# Mutations in a minibinder against a prolyl-tRNA synthetase associated domain

The target is a prolyl-tRNA synthetase associated domain-containing protein from Gammaproteobacteria.

Target sequence: MAHSDRPNPETVILENGDLAATAEQVIAAIEAQGMMHETQVHQPLYTVEEAKQVNYDKPGVHTKNLFLRNKKGRMFLLVVEQDQHINLKGLRDQLELTGGQLSFASTERLLTYLGVVPGSVSPLAVINDHSNKVQVYIEAALLEQEHIYLHPCRNTHTTRMRCDDLISLLDSWNHDVIRVDFR

Starting binder, the first reference: MFKVLNYNLEQAEEYIKQFEVLKADKEDAPTYLVRDKDGNLYMIYYNPFASQVIVEDYDESDQ

All structures and outcomes here are computed predictions, not experimental measurements.

## 1. L9M/F49D/E56F

With L9M/F49D/E56F, predicted binding drops sharply, and no reliable pose emerges. In the reference, binder F49 rests against target F67, A105, S106, L110 and P118, while binder E56 hydrogen-bonds to the backbone of target L88 and K89. Placing a charge among nonpolar groups and removing a hydrogen-bond acceptor could both be costly. Binder L9 has no persistent contact.

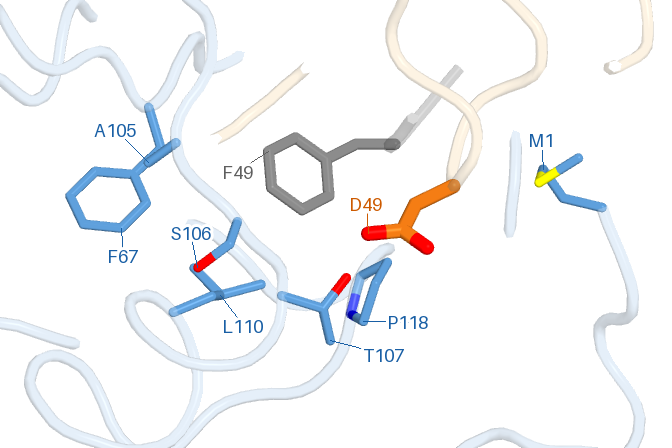
F49D, overlaid on the reference pose near target F67, L110 and P118, with the old side chain gray, the new one orange and target residues blue. Here and below, any dashes link polar atoms that lie close in one sampled model; some don't hold up in repeat predictions, and the text doesn't count them.

## 2. E27D/A29I/N47L

The E27D/A29I/N47L variant is predicted to bind much worse, and its placement is uncertain. In the reference, binder A29 and N47 both touch target F104, while binder E27 grazes target R69 and R109. Branched, nonpolar replacements may fit poorly around F104.

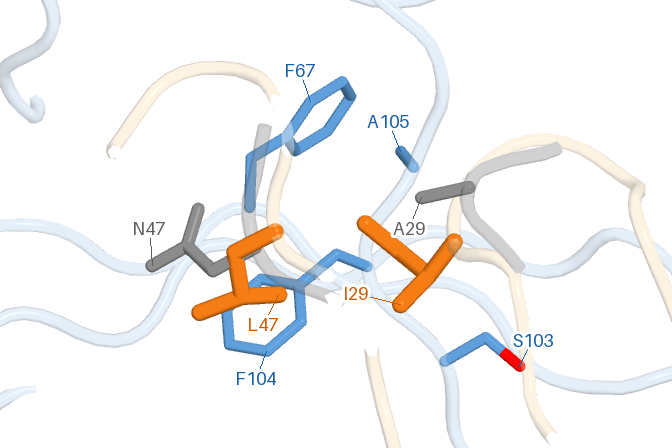
A29I and N47L, overlaid on the reference pose near target F67 and F104.

## 3. N8D/E27A/A29F

Swap in N8D/E27A/A29F and the binder is predicted to end up far weaker, without a dependable pose. Binder N8 has no lasting contact to lose, and E27 only marginal ones. A second enlargement of A29 suggests limited room beside target F104, although neither variant isolates it.

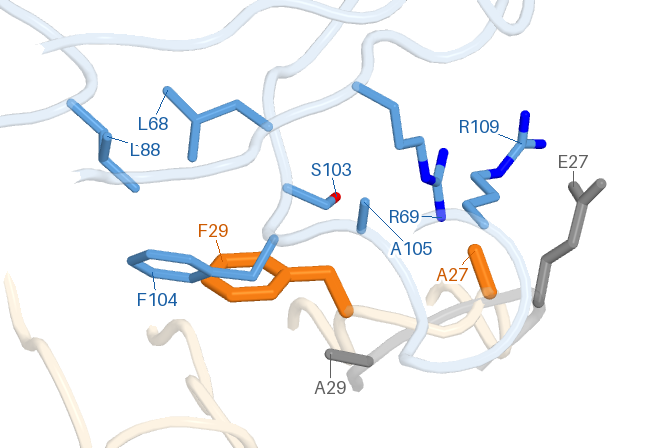
A29F and E27A, overlaid on the reference pose near target R69, F104 and R109.

## 4. L9Q/Y45A/E56R

Modelled binding falls steeply with L9Q/Y45A/E56R, and no convincing complex forms. Alanine removes the binder Y45 ring, which lies against target L88 and F104 and hydrogen-bonds to Q101. Arginine at binder position 56 cannot accept backbone hydrogen bonds as glutamate does, and may repel target K89.

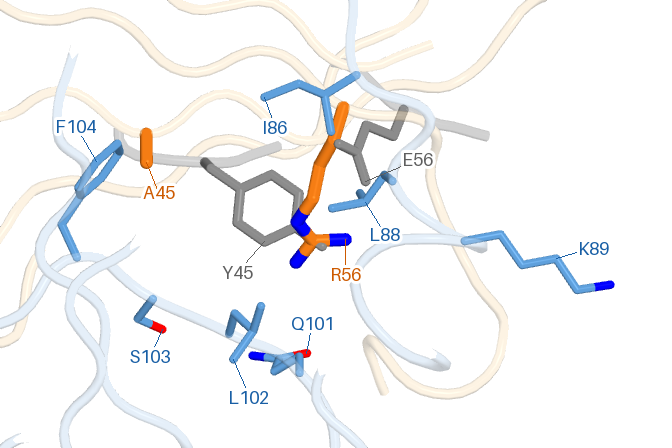
E56R and Y45A near target L88, K89, Q101 and F104.

## 5. N47D/F49N

The N47D/F49N variant is expected to bind much better and becomes the reference. Binder D47 retains contact with target F104. In the adjoining loop, binder N49 trades the phenylalanine's packing for hydrogen bonds to the backbone of target N65 and G119, and touches V121. Binder P48 shifts from target F104 to S106. A small polar residue may suit this exposed backbone, but the two mutations cannot be credited separately.

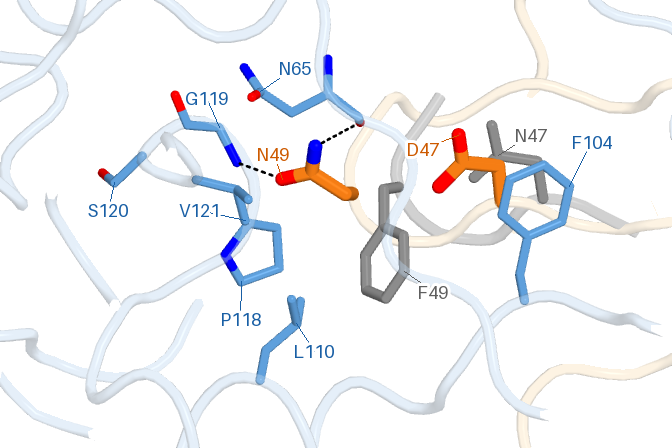
F49N and N47D near target N65, F104, G119 and V121.

## 6. A29G

Introduce A29G and the binder is expected to match the reference, which is kept. Binder G29 replaces alanine's packing on target F104 with a backbone-to-backbone hydrogen bond, perhaps an even exchange. Binder N49 also turns toward target A105, T107 and L110.

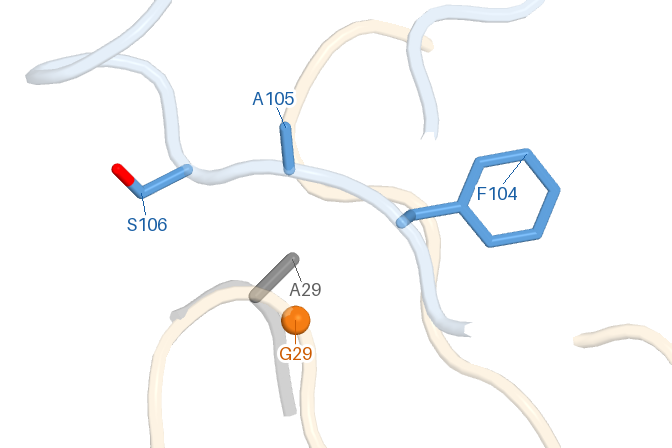
A29G beside target F104, A105 and S106.

## 7. E27I/T31I/D47R

With E27I/T31I/D47R, computed binding goes down greatly, and the pose is unresolved. In the reference, binder E27 and T31 only brush target R69 and S103, respectively. A long, positive arginine replacing D47 beside target F104 is a plausible cause, though unproven.

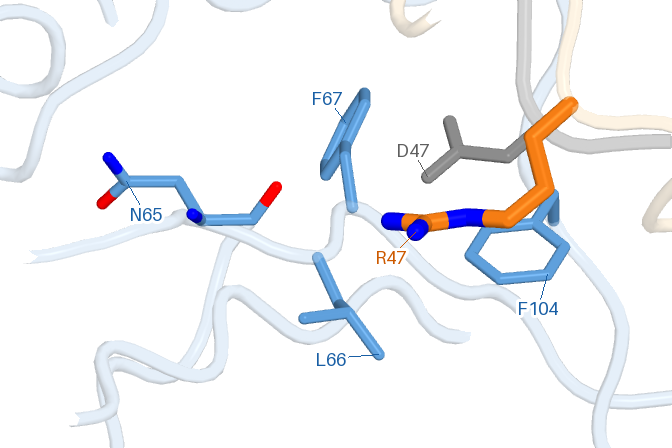
D47R, overlaid on the reference pose near target N65, F67 and F104.

## 8. N6F/Y46A

The N6F/Y46A variant is predicted to bind the target less well. Binder position 6 loses a faint contact with target E49, position 46 stays marginal to target F104, and binder N49 again changes partners. These contacts do not explain the decline; removing a strand tyrosine might unsettle the binder's fold.

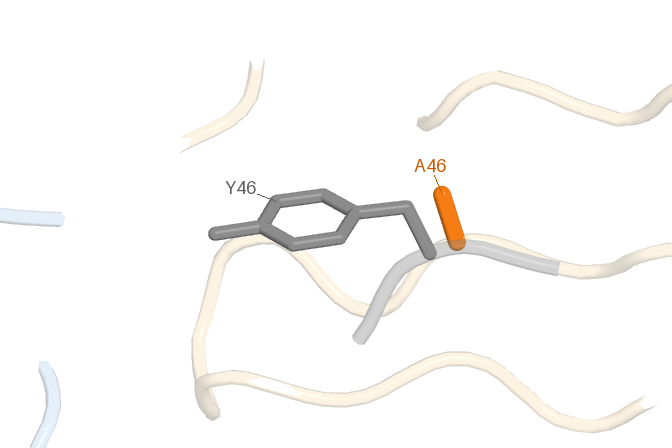
Y46A, with no target residue close enough to be drawn.

## 9. M43Y/P48N

Substitute M43Y/P48N and the predicted result is a weaker binder. Binder Y43 makes fuller contact with target Q101, and binder N48 exchanges proline's packing on target S106 for a hydrogen bond to the A105 backbone. These additions bring no net benefit, possibly because the loop loses proline's rigidity.

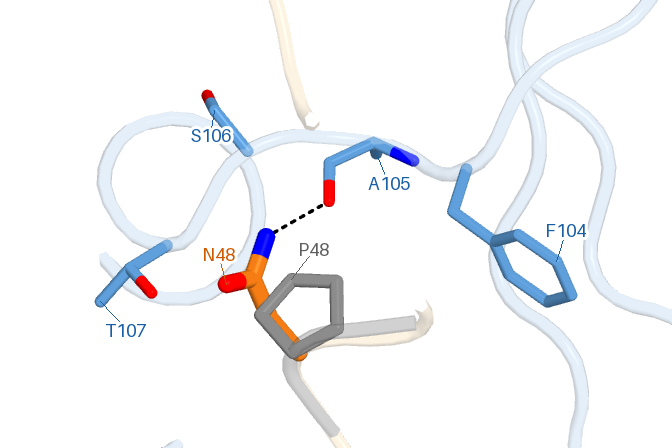
P48N near target A105, S106 and T107.

## 10. E10F

Predicted binding stays put with E10F, and the reference is unchanged. Neither side chain at this binder helix position engages the target consistently. Binder N49 loses its hydrogen bond to target N65 without apparent cost.

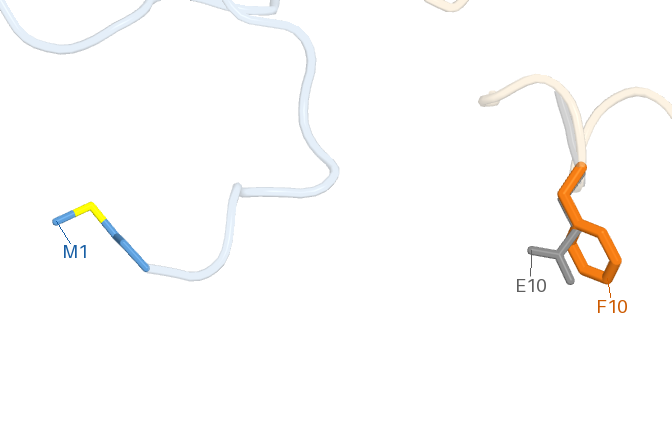
E10F with target M1.

## 11. D47N/E56I/D62E

The D47N/E56I/D62E variant is computed to bind far worse. Binder N47 still touches target F104, and binder E62 preserves the salt bridge to target K89. Binder I56 packs against target L88 and K89 but cannot make glutamate's hydrogen bonds to their backbone. That loss is a likely contributor, although reverting D47 may also matter.

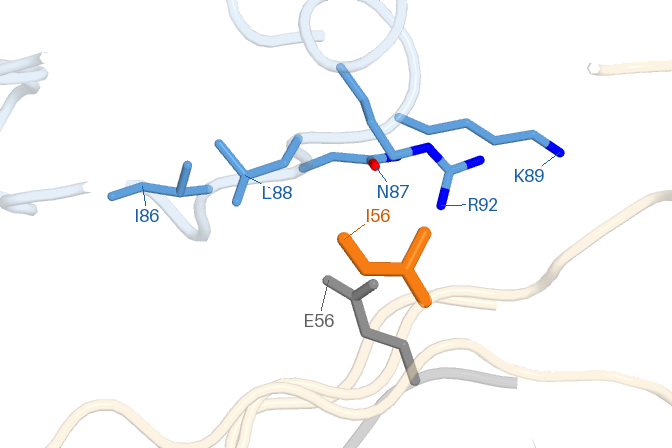
E56I near target N87, L88 and K89.

## 12. N8T/N49A/S61K

Swap in N8T/N49A/S61K and the binder is modelled to bind much like the reference, which stands. Binder positions 8 and 61 remain without steady contacts. Binder A49 touches target L110 and keeps the main-chain hydrogen bond to G119. The asparagine amide thus appears dispensable, and small size may matter more than polarity here.

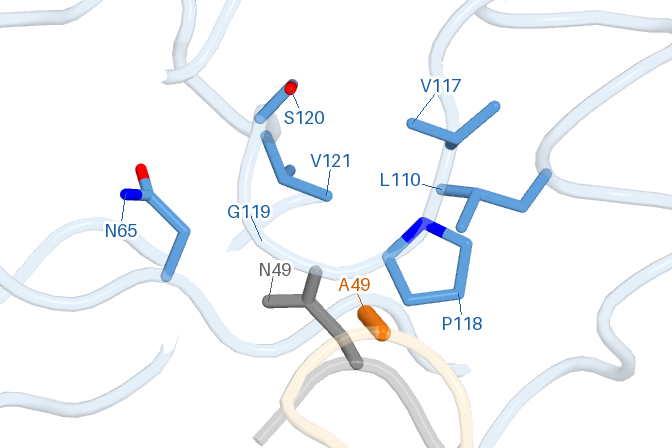
N49A near target L110, G119 and V121.

## 13. Y45Q/E56Y

With Y45Q/E56Y, expected binding declines severely, leaving no credible pose. Binder position 45 loses the ring that covers target L88, S103 and F104, and position 56 loses the carboxylate that caps the target's L88–K89 backbone. As in variant 4, the two losses cannot be separated.

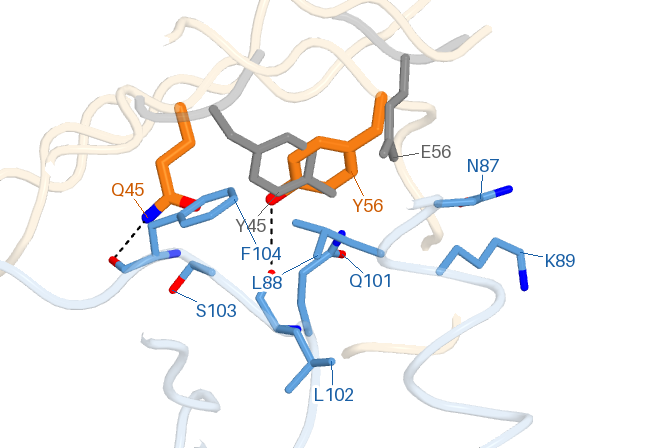
E56Y and Y45Q near target L88, K89, S103 and F104.

## 14. N49H/E56R

The N49H/E56R variant is predicted to bind much worse. Binder H49 leaves target N65 and G119 to pack on F67 and L110 and hydrogen-bond to the A105 backbone. Binder R56 retains only packing on target K89. Either the lost backbone bonds at 56 or renewed bulk at 49 could be responsible.

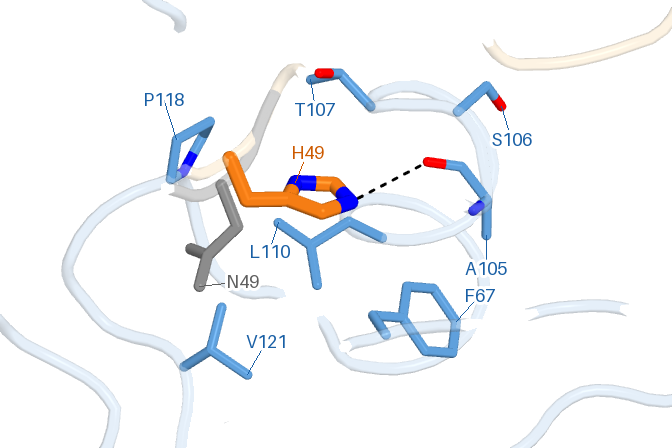
N49H near target F67, A105 and L110.

## 15. Y45F/I54Y/D57P

Introduce Y45F/I54Y/D57P and the binder ends up stronger in the prediction, so all three are carried forward. Binder F45 gives up the hydrogen bond to target Q101 but packs on L88, Q101, S103 and F104. Binder Y54 keeps contact with target F104 and also reaches L66, while binder P57 loses a slight contact with target K89. Binder N49 moves to target A105, T107 and L110. Broader aromatic coverage may explain the gain, though no mutation is isolated.

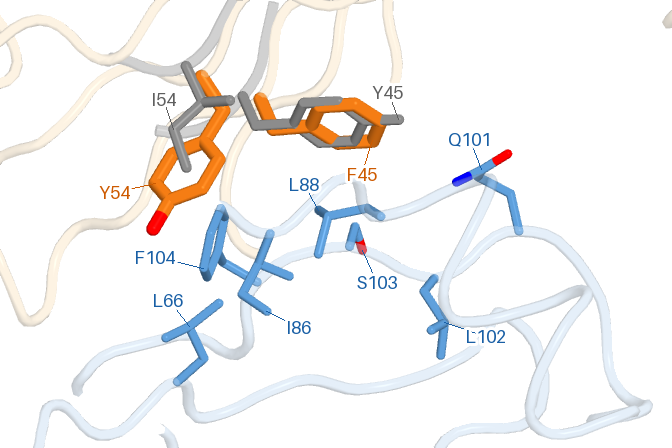
Y45F and I54Y near target L66, L88 and F104.

## 16. F2D

Modelled binding goes up with F2D, which enters the reference. Near the binder's N terminus, phenylalanine packing on target I86 gives way to an aspartate that touches target H85 and hydrogen-bonds to H85 and N87. This single mutation suggests that the target loop rewards a polar partner over a nonpolar ring.

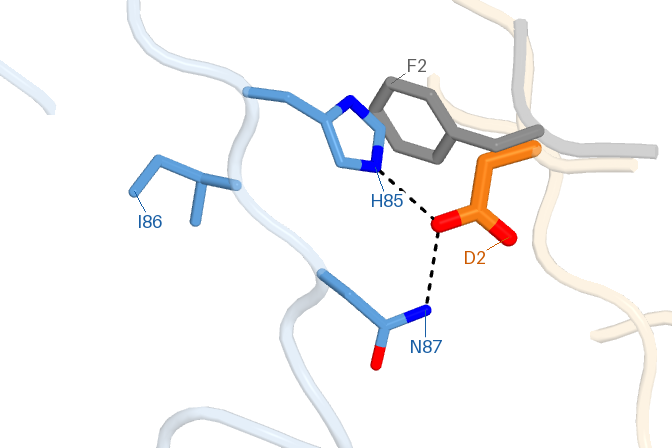
F2D beside target H85, I86 and N87.

## 17. F45W/E56N

The F45W/E56N variant is expected to bind less well and is not adopted. Binder W45 leaves target Q101 but gains contact with K89 and a hydrogen bond to the L102 backbone. Binder N56 keeps the bonds to the target's L88–K89 backbone but loses its charge and its hydrogen bond to target N87. Backbone bonding alone may be insufficient, or tryptophan may be too large.

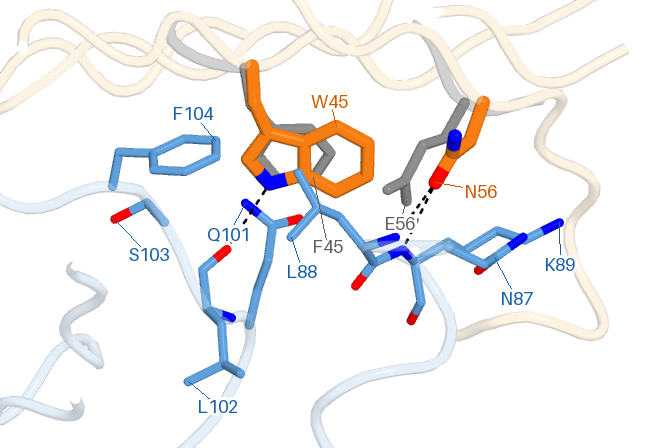
F45W and E56N near target N87, L88, K89 and L102.

## What the predictions favor

The best design is variant 16, which carries F2D/Y45F/N47D/F49N/I54Y/D57P. Its interface is modelled with confidence, and its predicted binding is far better than that of the starting binder.

Final sequence: MDKVLNYNLEQAEEYIKQFEVLKADKEDAPTYLVRDKDGNLYMIFYDPNASQVYVEPYDESDQ

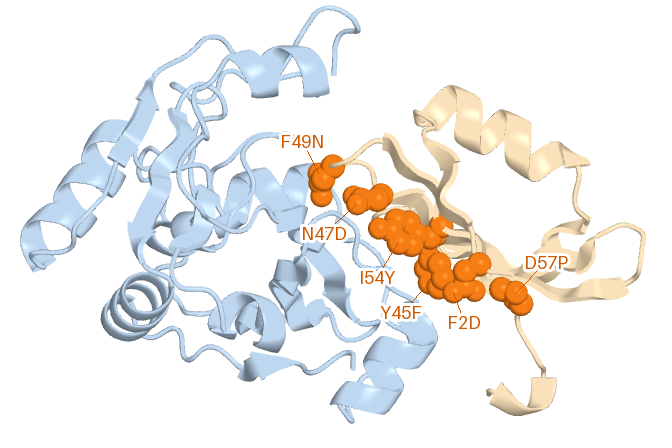
The final complex, with the target pale blue, the binder pale orange and side chains that differ from the start as orange spheres.

The predictions favor aromatic packing around target F104 and L88, supplied by binder F45 and Y54, with compact neighbors: alanine or glycine at 29, aspartate at 47, proline at 48, and asparagine or alanine at 49.

Acidic binder residues surround this core. E56 bonds to target N87 and the L88–K89 backbone, and D2 to H85 and N87. D62 forms a salt bridge with target K89, while D25 and D28, never varied, pair with target R69, K71 and R109.

The predictions disfavor replacing binder E56, removing the ring at 45, and enlarging positions 29 or 47, although these changes always come with other mutations. Additional contacts do not by themselves improve predicted binding.